# A helical minibinder for a Massilia DUF6916 protein

The surface covered by the binder consisted of β-strands and adjoining loops on a DUF6916 domain-containing protein from unclassified Massilia. Exposed hydrophobic side chains lay among polar and charged ones.

Target sequence: MSILISAFTLAGFSAHLGSAFTLNGSDGLALTLAEAESLPGQAPGASSFSLIFRGPAHALLEQATHTLAHPAMGLLSLFLVPVGREADGVHYQAIFN

Starting binder sequence: MKRRLLRRLYRILERLAEEVDDSEDELIRRLFEAAANTARQIEENPDRVSPQQIAYLASMHQYVEDNEDARALLEEVIRALRQ

Co-folded model of the target and the binder:
């Protein structure tokens, strides 16, 4: 059960830092994985790591679950939260537990 | 049950966001706003709660450590969502 679907780990994402994750196929936006960090111990049920994705400044994604495609990792359903707008684009956080 | 708790949670998170001084910590204000929005989204669609939404709410614990009411409510919500 969890073994069959637990391909998404901090180490797995860290191997793809700097690579592009594409939203909804060929016409979708590309988000770059900019950060992957462990989260220290938290309240019960707390997540174990955080990802920061960077997307283009001109296309603000809603806070929602989005499907992203990556050549090596396949399809991912990520709850993306826009957490900042910088000169280099919009930053989104996803948290895994 | 969970929906009432979630409504209380997003209301307190919204109030906390309003109390953050914009000149000093805009990132923290935005995090409270995002967490409130996450709680509202869960309350509006309780059949579509994802583990990542729950994880995002749980990550807010560090930002409410010094507010006993918010911390206790957050913990109660997380427990209810994971039962």
């Amino acid at each position: 059960m969890s073994i069959l679907i637990s391909a998404f780990t901090l180490a797995g994402f860290s191997a793809h830092l700097g690579s592009a994750f594409t939203l909804n196929g060929s016409d979708g936006l590309a988000l770059t994985l900019a950060e992957a960090e462990s989260l220290p111990g938290q309240a019960p049920g707390a997540s174990s790591f955080s990802l920061i994705f960077r997307g283009p400044a001109h296309a603000l994604l809603e806070q929602a679950t989005h499907t992203l495609a990556h050549p090596a990792m396949g399809l991912l359903s990520l709850f993306l939260v826009p957490v900042g707008r910088e000169a280099d684009g919009v930053h989104y956080q996803a948290i895994f537990n | 049950m969970k929906r009432r708790l979630l409504r209380r949670l997003y209301r307190i998170l919204e109030r906390l966001a309003e109390e953050v001084d914009d000149s000093e910590d805009e990132l923290i204000r935005r995090l409270f706003e995002a967490a409130a929005n996450t709680a509202r989204q869960i309350e509006e669609n309780p059949d579509r709660v994802s583990p990542q939404q729950i994880a995002y709410l749980a990550s807010m614990h560090q930002y409410v450590e010094d507010n006993e009411d918010a911390r206790a409510l957050l913990e109660e919500v997380i427990r209810a969502l994971r039962q």

At the outset, the binder's second and third helices lay against target Gln63, Phe79, Val81 and Ile95. Each round mutated the template, meaning the best binder so far. All structures and effects on binding described here were computed, not measured.

1. Glu18 to Ala and Asn37 to Ala gave a variant whose predicted binding was severely impaired. Binder Asn37, in helix 2, had rested against target Gln63, whereas Glu18, in helix 1, had no lasting partner. The variant could not be placed reliably on the target, and either mutation may have been responsible.

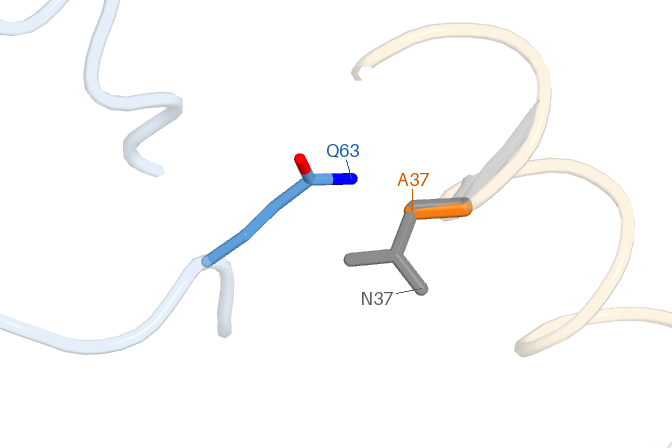
Asn37 to Ala beside target Gln63, overlaid on the template's pose, with the old side chain gray, the new one orange and the target blue. These views use one predicted model apiece and draw its polar contacts as dashes; only those that persist from model to model count as bonds in the text.

2. Tyr56 to Gln was predicted to be strongly affinity-reducing. The tyrosine had reached from helix 3 to target Val81 and Ile95, and without it no dependable binding mode emerged. This template probably relied on the ring to cover those hydrophobic side chains.

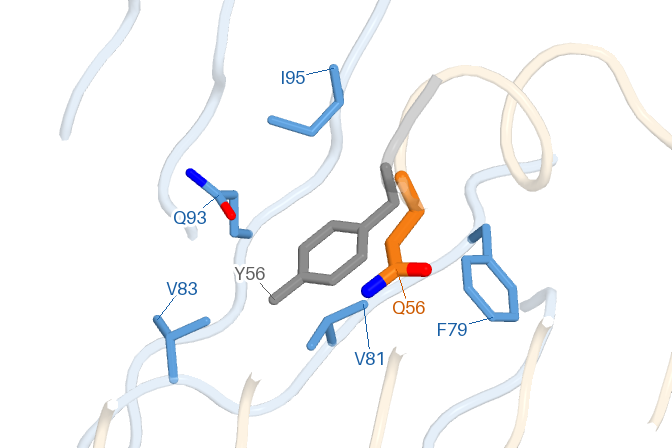
Tyr56 to Gln near target Phe79, Val81 and Ile95.

3. The computed effect of Thr38 to Val with Ala55 to Ser on binding was strongly positive, and the variant became the template. In helix 2, Thr38 had hydrogen-bonded to target Gln63 and touched Phe79; valine, similar in size but nonpolar, met Phe79 and Val81. In helix 3, Ala55 had lain against target Ile95 and Asn97, while serine only grazed Asn97. The binder shifted, giving up hydrogen bonds from its Ala34 and Gln52 but bringing its Leu27 and Ile28 onto the target loop around Pro40. The wider hydrophobic contact may explain the gain, although neither mutation was tested alone.

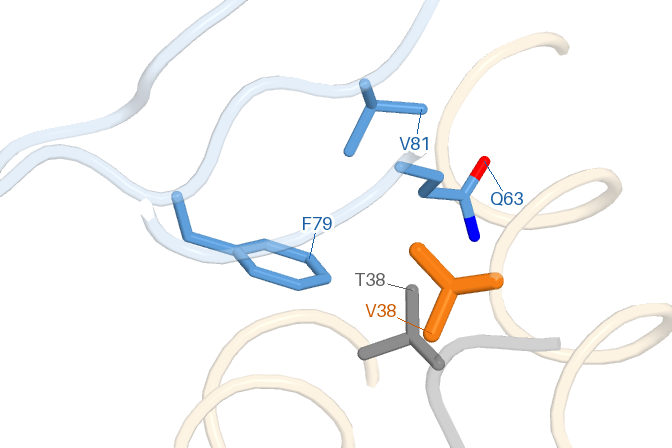
Thr38 to Val with target Gln63, Phe79 and Val81.

4. With Val38 to Leu and Ser55 to His introduced, predicted affinity fell sharply. Both side chains grew, one facing target Phe79 and Val81 and the other near Asn97. Crowding was a plausible cause, but there was no trustworthy complex in which to check it.

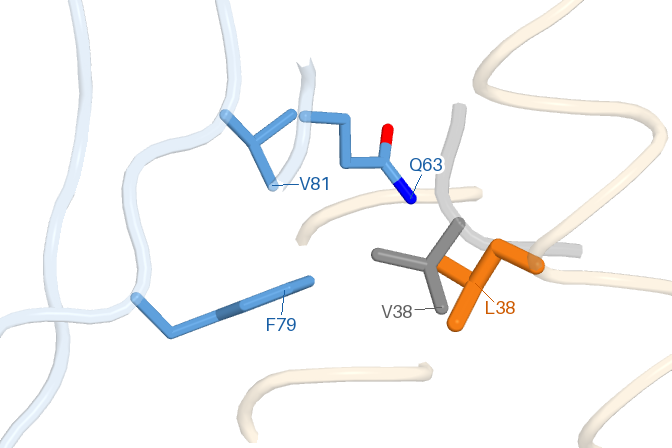
Val38 to Leu with target Gln63, Phe79 and Val81.

5. The variant carrying Val38 to Met and Gln62 to Trp was greatly impaired in modelled binding. Methionine replaced the compact valine on target Phe79 and Val81, and tryptophan replaced a helix 3 glutamine that had skimmed target Pro40, Gly41 and Gln42. The binder's placement became uncertain, perhaps because one or both sites lacked room.

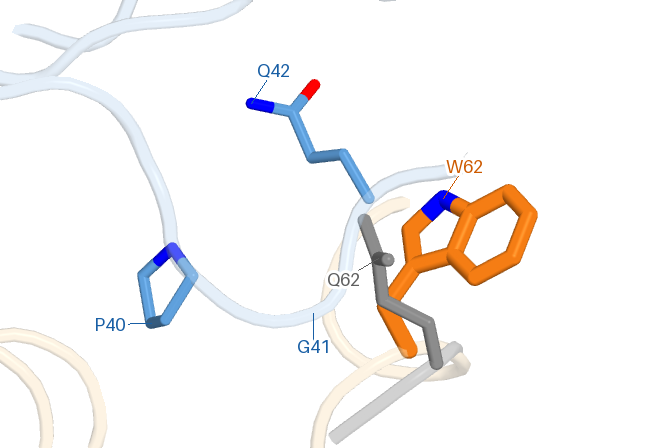
Gln62 to Trp, overlaid on the template's pose, beside target Pro40, Gly41 and Gln42.

6. Tyr56 to Gln, now made in the shifted template, was predicted to reduce affinity greatly. Tyrosine had contacted target Phe79, Val81 and Ile95 and hydrogen-bonded to Gln93; glutamine merely brushed them. Contacts along binder helix 2 also rearranged. In this setting, the smaller amide apparently could not fill the space left by the ring.

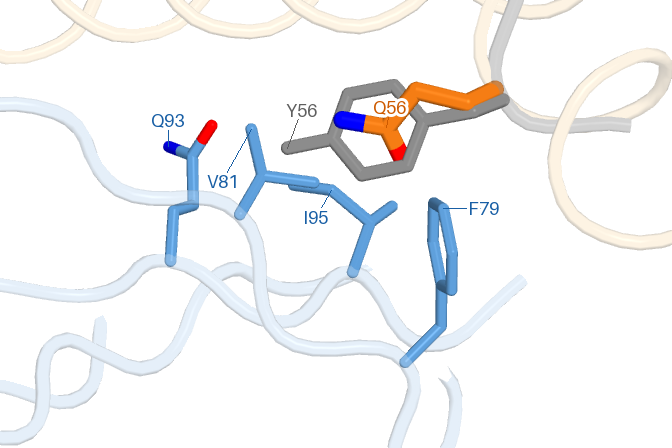
Tyr56 to Gln among target Phe79, Val81, Gln93 and Ile95.

7. The effect of Ser59 to Val on predicted binding was positive, and the mutation was carried forward. Serine, in helix 3, had scarcely reached target Ile95 and Asn97, whereas valine settled against Asn97, suggesting that its branched side chain closed a gap. Elsewhere, binder Arg30 gained a hydrogen bond to target His91.

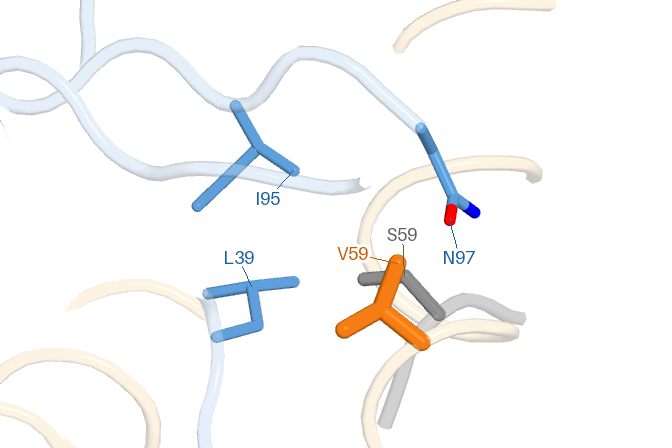
Ser59 to Val near target Leu39, Ile95 and Asn97.

8. With Tyr63 to Phe introduced, computed affinity held roughly steady, and the template kept its tyrosine. Either ring reached from helix 3 to target Pro40. Removing the hydroxyl cost a hydrogen bond to that proline's backbone, which a new contact with target Leu39 may have offset.

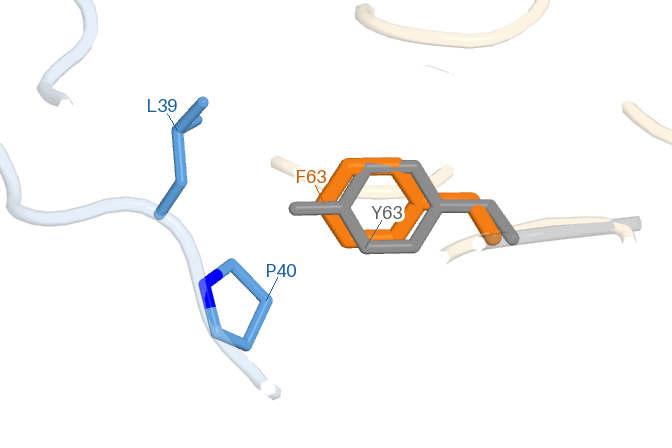
Tyr63 to Phe beside target Leu39 and Pro40.

9. The Ala34 to Ser variant was impaired in predicted binding. This helix 2 position kept its contact with target Val81 and added a hydrogen bond to Gln93, so the contacts alone did not explain the loss. Stripping water from the hydroxyl may have cost more than the bond returned.

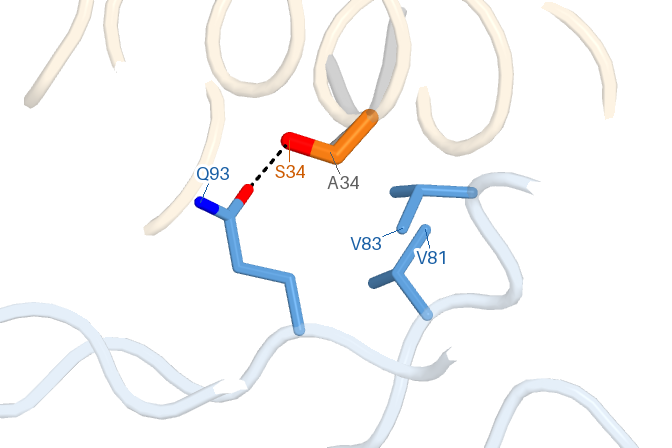
Ala34 to Ser with target Val81, Val83 and Gln93.

10. Arg30 to Phe, Val38 to Leu, Gln62 to Ser and Tyr63 to Arg were together computed to be strongly affinity-reducing. Binder Arg30, in helix 2, had formed a salt bridge with target Glu35, leaned on Ile52 and hydrogen-bonded to His91. Phenylalanine could supply neither polar interaction. The set also removed the ring on target Pro40 and enlarged the side chain facing Phe79. No credible complex resulted, and the causes could not be separated.

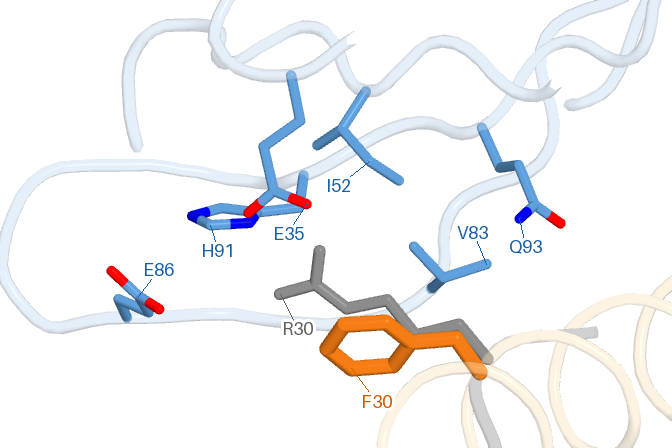
Arg30 to Phe, overlaid on the template's pose, near target Glu35, Ile52, Glu86 and His91.

11. The joint effect of Glu33 to Ile, Gln41 to Tyr, Gln52 to Thr and Tyr56 to Gly on modelled binding was strongly negative. Binder Gln41, in helix 2, had hydrogen-bonded to both the backbone and side chain of target Gln63. Its amide was lost along with the ring covering target Phe79, Val81 and Ile95, and glycine may also have loosened helix 3. Any of these could explain why the variant found no well-defined position.

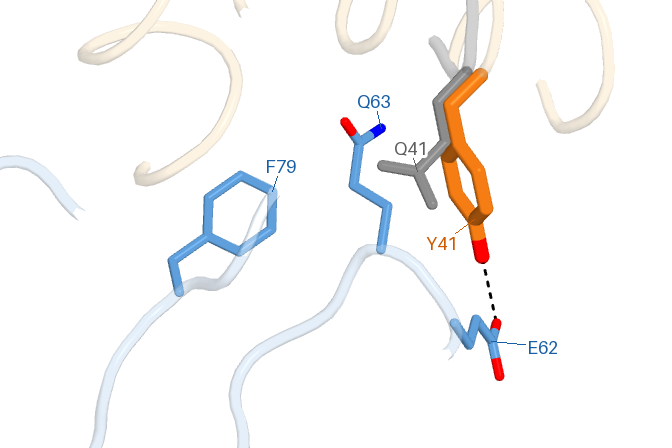
Gln41 to Tyr beside target Glu62, Gln63 and Phe79.

12. With Leu31 to Phe and Glu33 to Ile introduced in helix 2, expected affinity stayed about level, and neither was retained. Phenylalanine kept the leucine's contact with target Ile95 but exchanged Leu39 for Gln93. Isoleucine lay against target Val83, which glutamate had hardly reached. Both positions seemed to tolerate these nonpolar replacements.

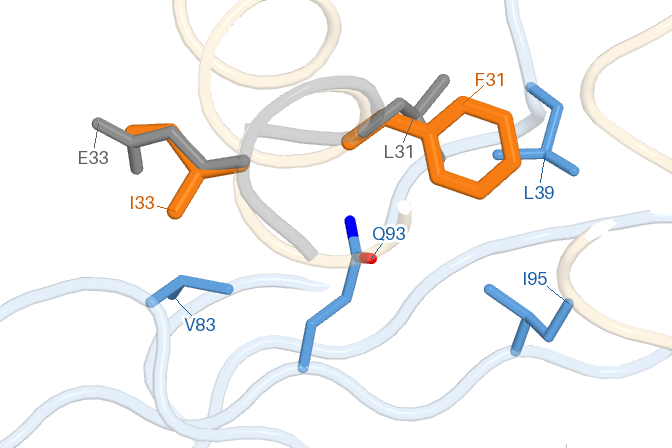
Leu31 to Phe and Glu33 to Ile with target Leu39, Val83, Gln93 and Ile95.

13. The variant combining Leu27 to Lys, Leu31 to Asn, Glu33 to Tyr and Gln52 to Ile was severely impaired in predicted binding. The leucines had covered target Leu39, Pro40 and Ile95; lysine instead formed a salt bridge with target Glu37, and asparagine a hydrogen bond with Gln93. Binder Tyr33 found no stable partner, while Ile52 stayed on target Phe79. Binder Ile28, Arg30 and Val59 also lost contacts. The new polar pairs were apparently a poor exchange for hydrophobic packing.

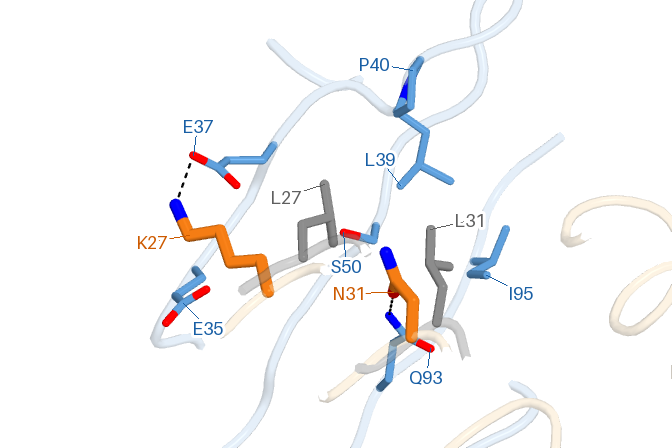
Leu27 to Lys and Leu31 to Asn near target Glu37, Leu39, Pro40 and Gln93.

14. Tyr56 to Met was predicted to be strongly affinity-reducing. Methionine still reached target Ile95 but lost Phe79, Val81 and the hydrogen bond to Gln93. Hydrophobic character alone thus seemed insufficient here.

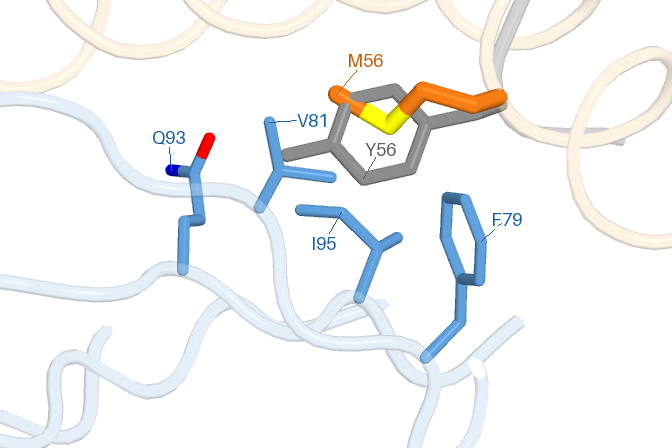
Tyr56 to Met among target Phe79, Val81, Gln93 and Ile95.

15. The computed effect of Gln52 to Pro on binding was positive, and proline entered the template. Both residues rested on target Phe79, so no new partner accounted for the gain. Proline often suits the beginning of a helix and may have steadied helix 3 while offering a nonpolar ring to the phenylalanine.

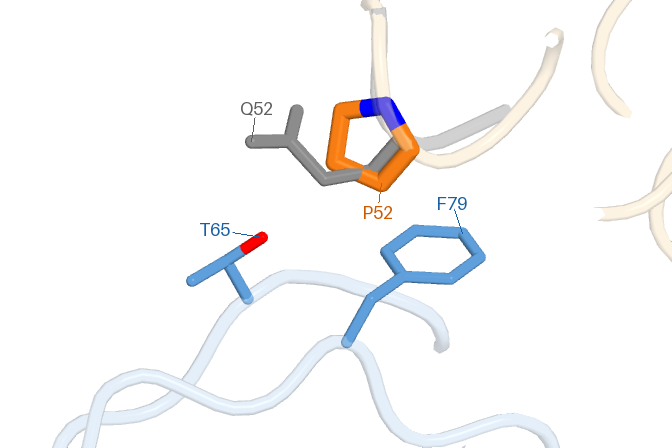
Gln52 to Pro beside target Thr65 and Phe79.

16. With Glu33 to Val, Ala34 to Gly, Tyr56 to Gln and Ala72 to Val introduced, predicted affinity rose, and all were kept. Binder Val33 maintained contact with target Val83, Gly34 only brushed Val81 and its neighbours, and Val72, in helix 4, had no steady partner. Binder Gln56 gave up target Phe79 and Val81 but retained Ile95 and a hydrogen bond to Gln93. The backbone of binder Arg30 also bonded to target Gln93, and binder Val38 regained contact with Phe79, although binder Leu31 left Ile95. Because Tyr56 to Gln alone had twice been harmful, its acceptance probably depended on its surroundings, perhaps the room made by Gly34 or the earlier Pro52.

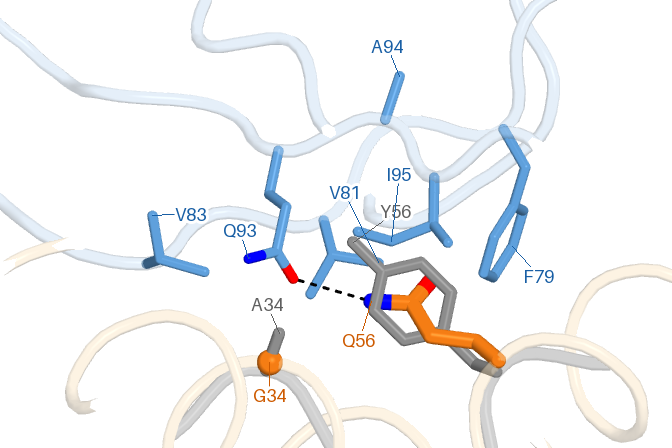
Tyr56 to Gln and Ala34 to Gly with target Val81, Val83, Gln93 and Ile95.

Round 16 gave the best design overall, with a confidently modelled interface and far better predicted binding than the start. It carried Val33, Gly34, Val38, Pro52, Ser55, Gln56, Val59 and Val72.

Final binder sequence: MKRRLLRRLYRILERLAEEVDDSEDELIRRLFVGAANVARQIEENPDRVSPPQISQLAVMHQYVEDNEDARVLLEEVIRALRQ

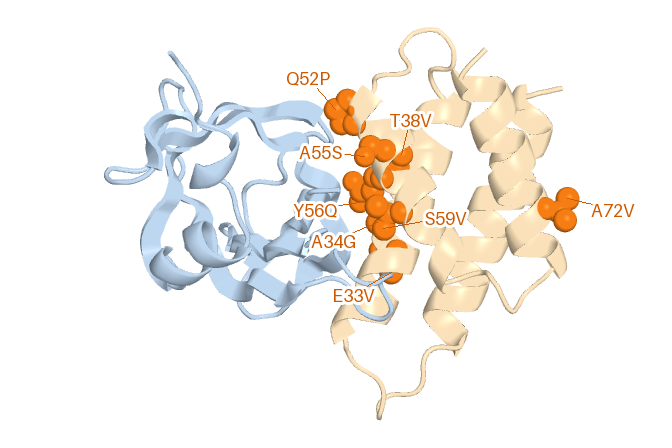
The final complex, with the target pale blue, the binder pale orange and side chains that differ from the start as orange spheres.

Against this target, the predictions favored compact nonpolar side chains over the strands and their margin: binder Val38 and Pro52 on target Phe79, Val33 on target Val83, and Val59 on target Asn97. Of these, only Pro52 and Val59 were shown to help individually. The favored designs also covered the target's Leu39 and Pro40 loop with binder Leu27, Ile28, Leu31 and an aromatic ring at position 63. Polar anchors flanked this packing, with binder Arg30 meeting target Glu35, Glu86 and His91, and binder Asn37 and Gln41 meeting target Gln63.

The predictions disfavored serine at binder position 34, as well as combinations that enlarged Val38, made Leu27 and Leu31 polar, or removed a polar anchor. Binder position 56 did best with a side chain that both touched target Ile95 and hydrogen-bonded to Gln93. Tyrosine did so in several templates and glutamine only after other mutations, so the predictions argued against replacing that ring in isolation.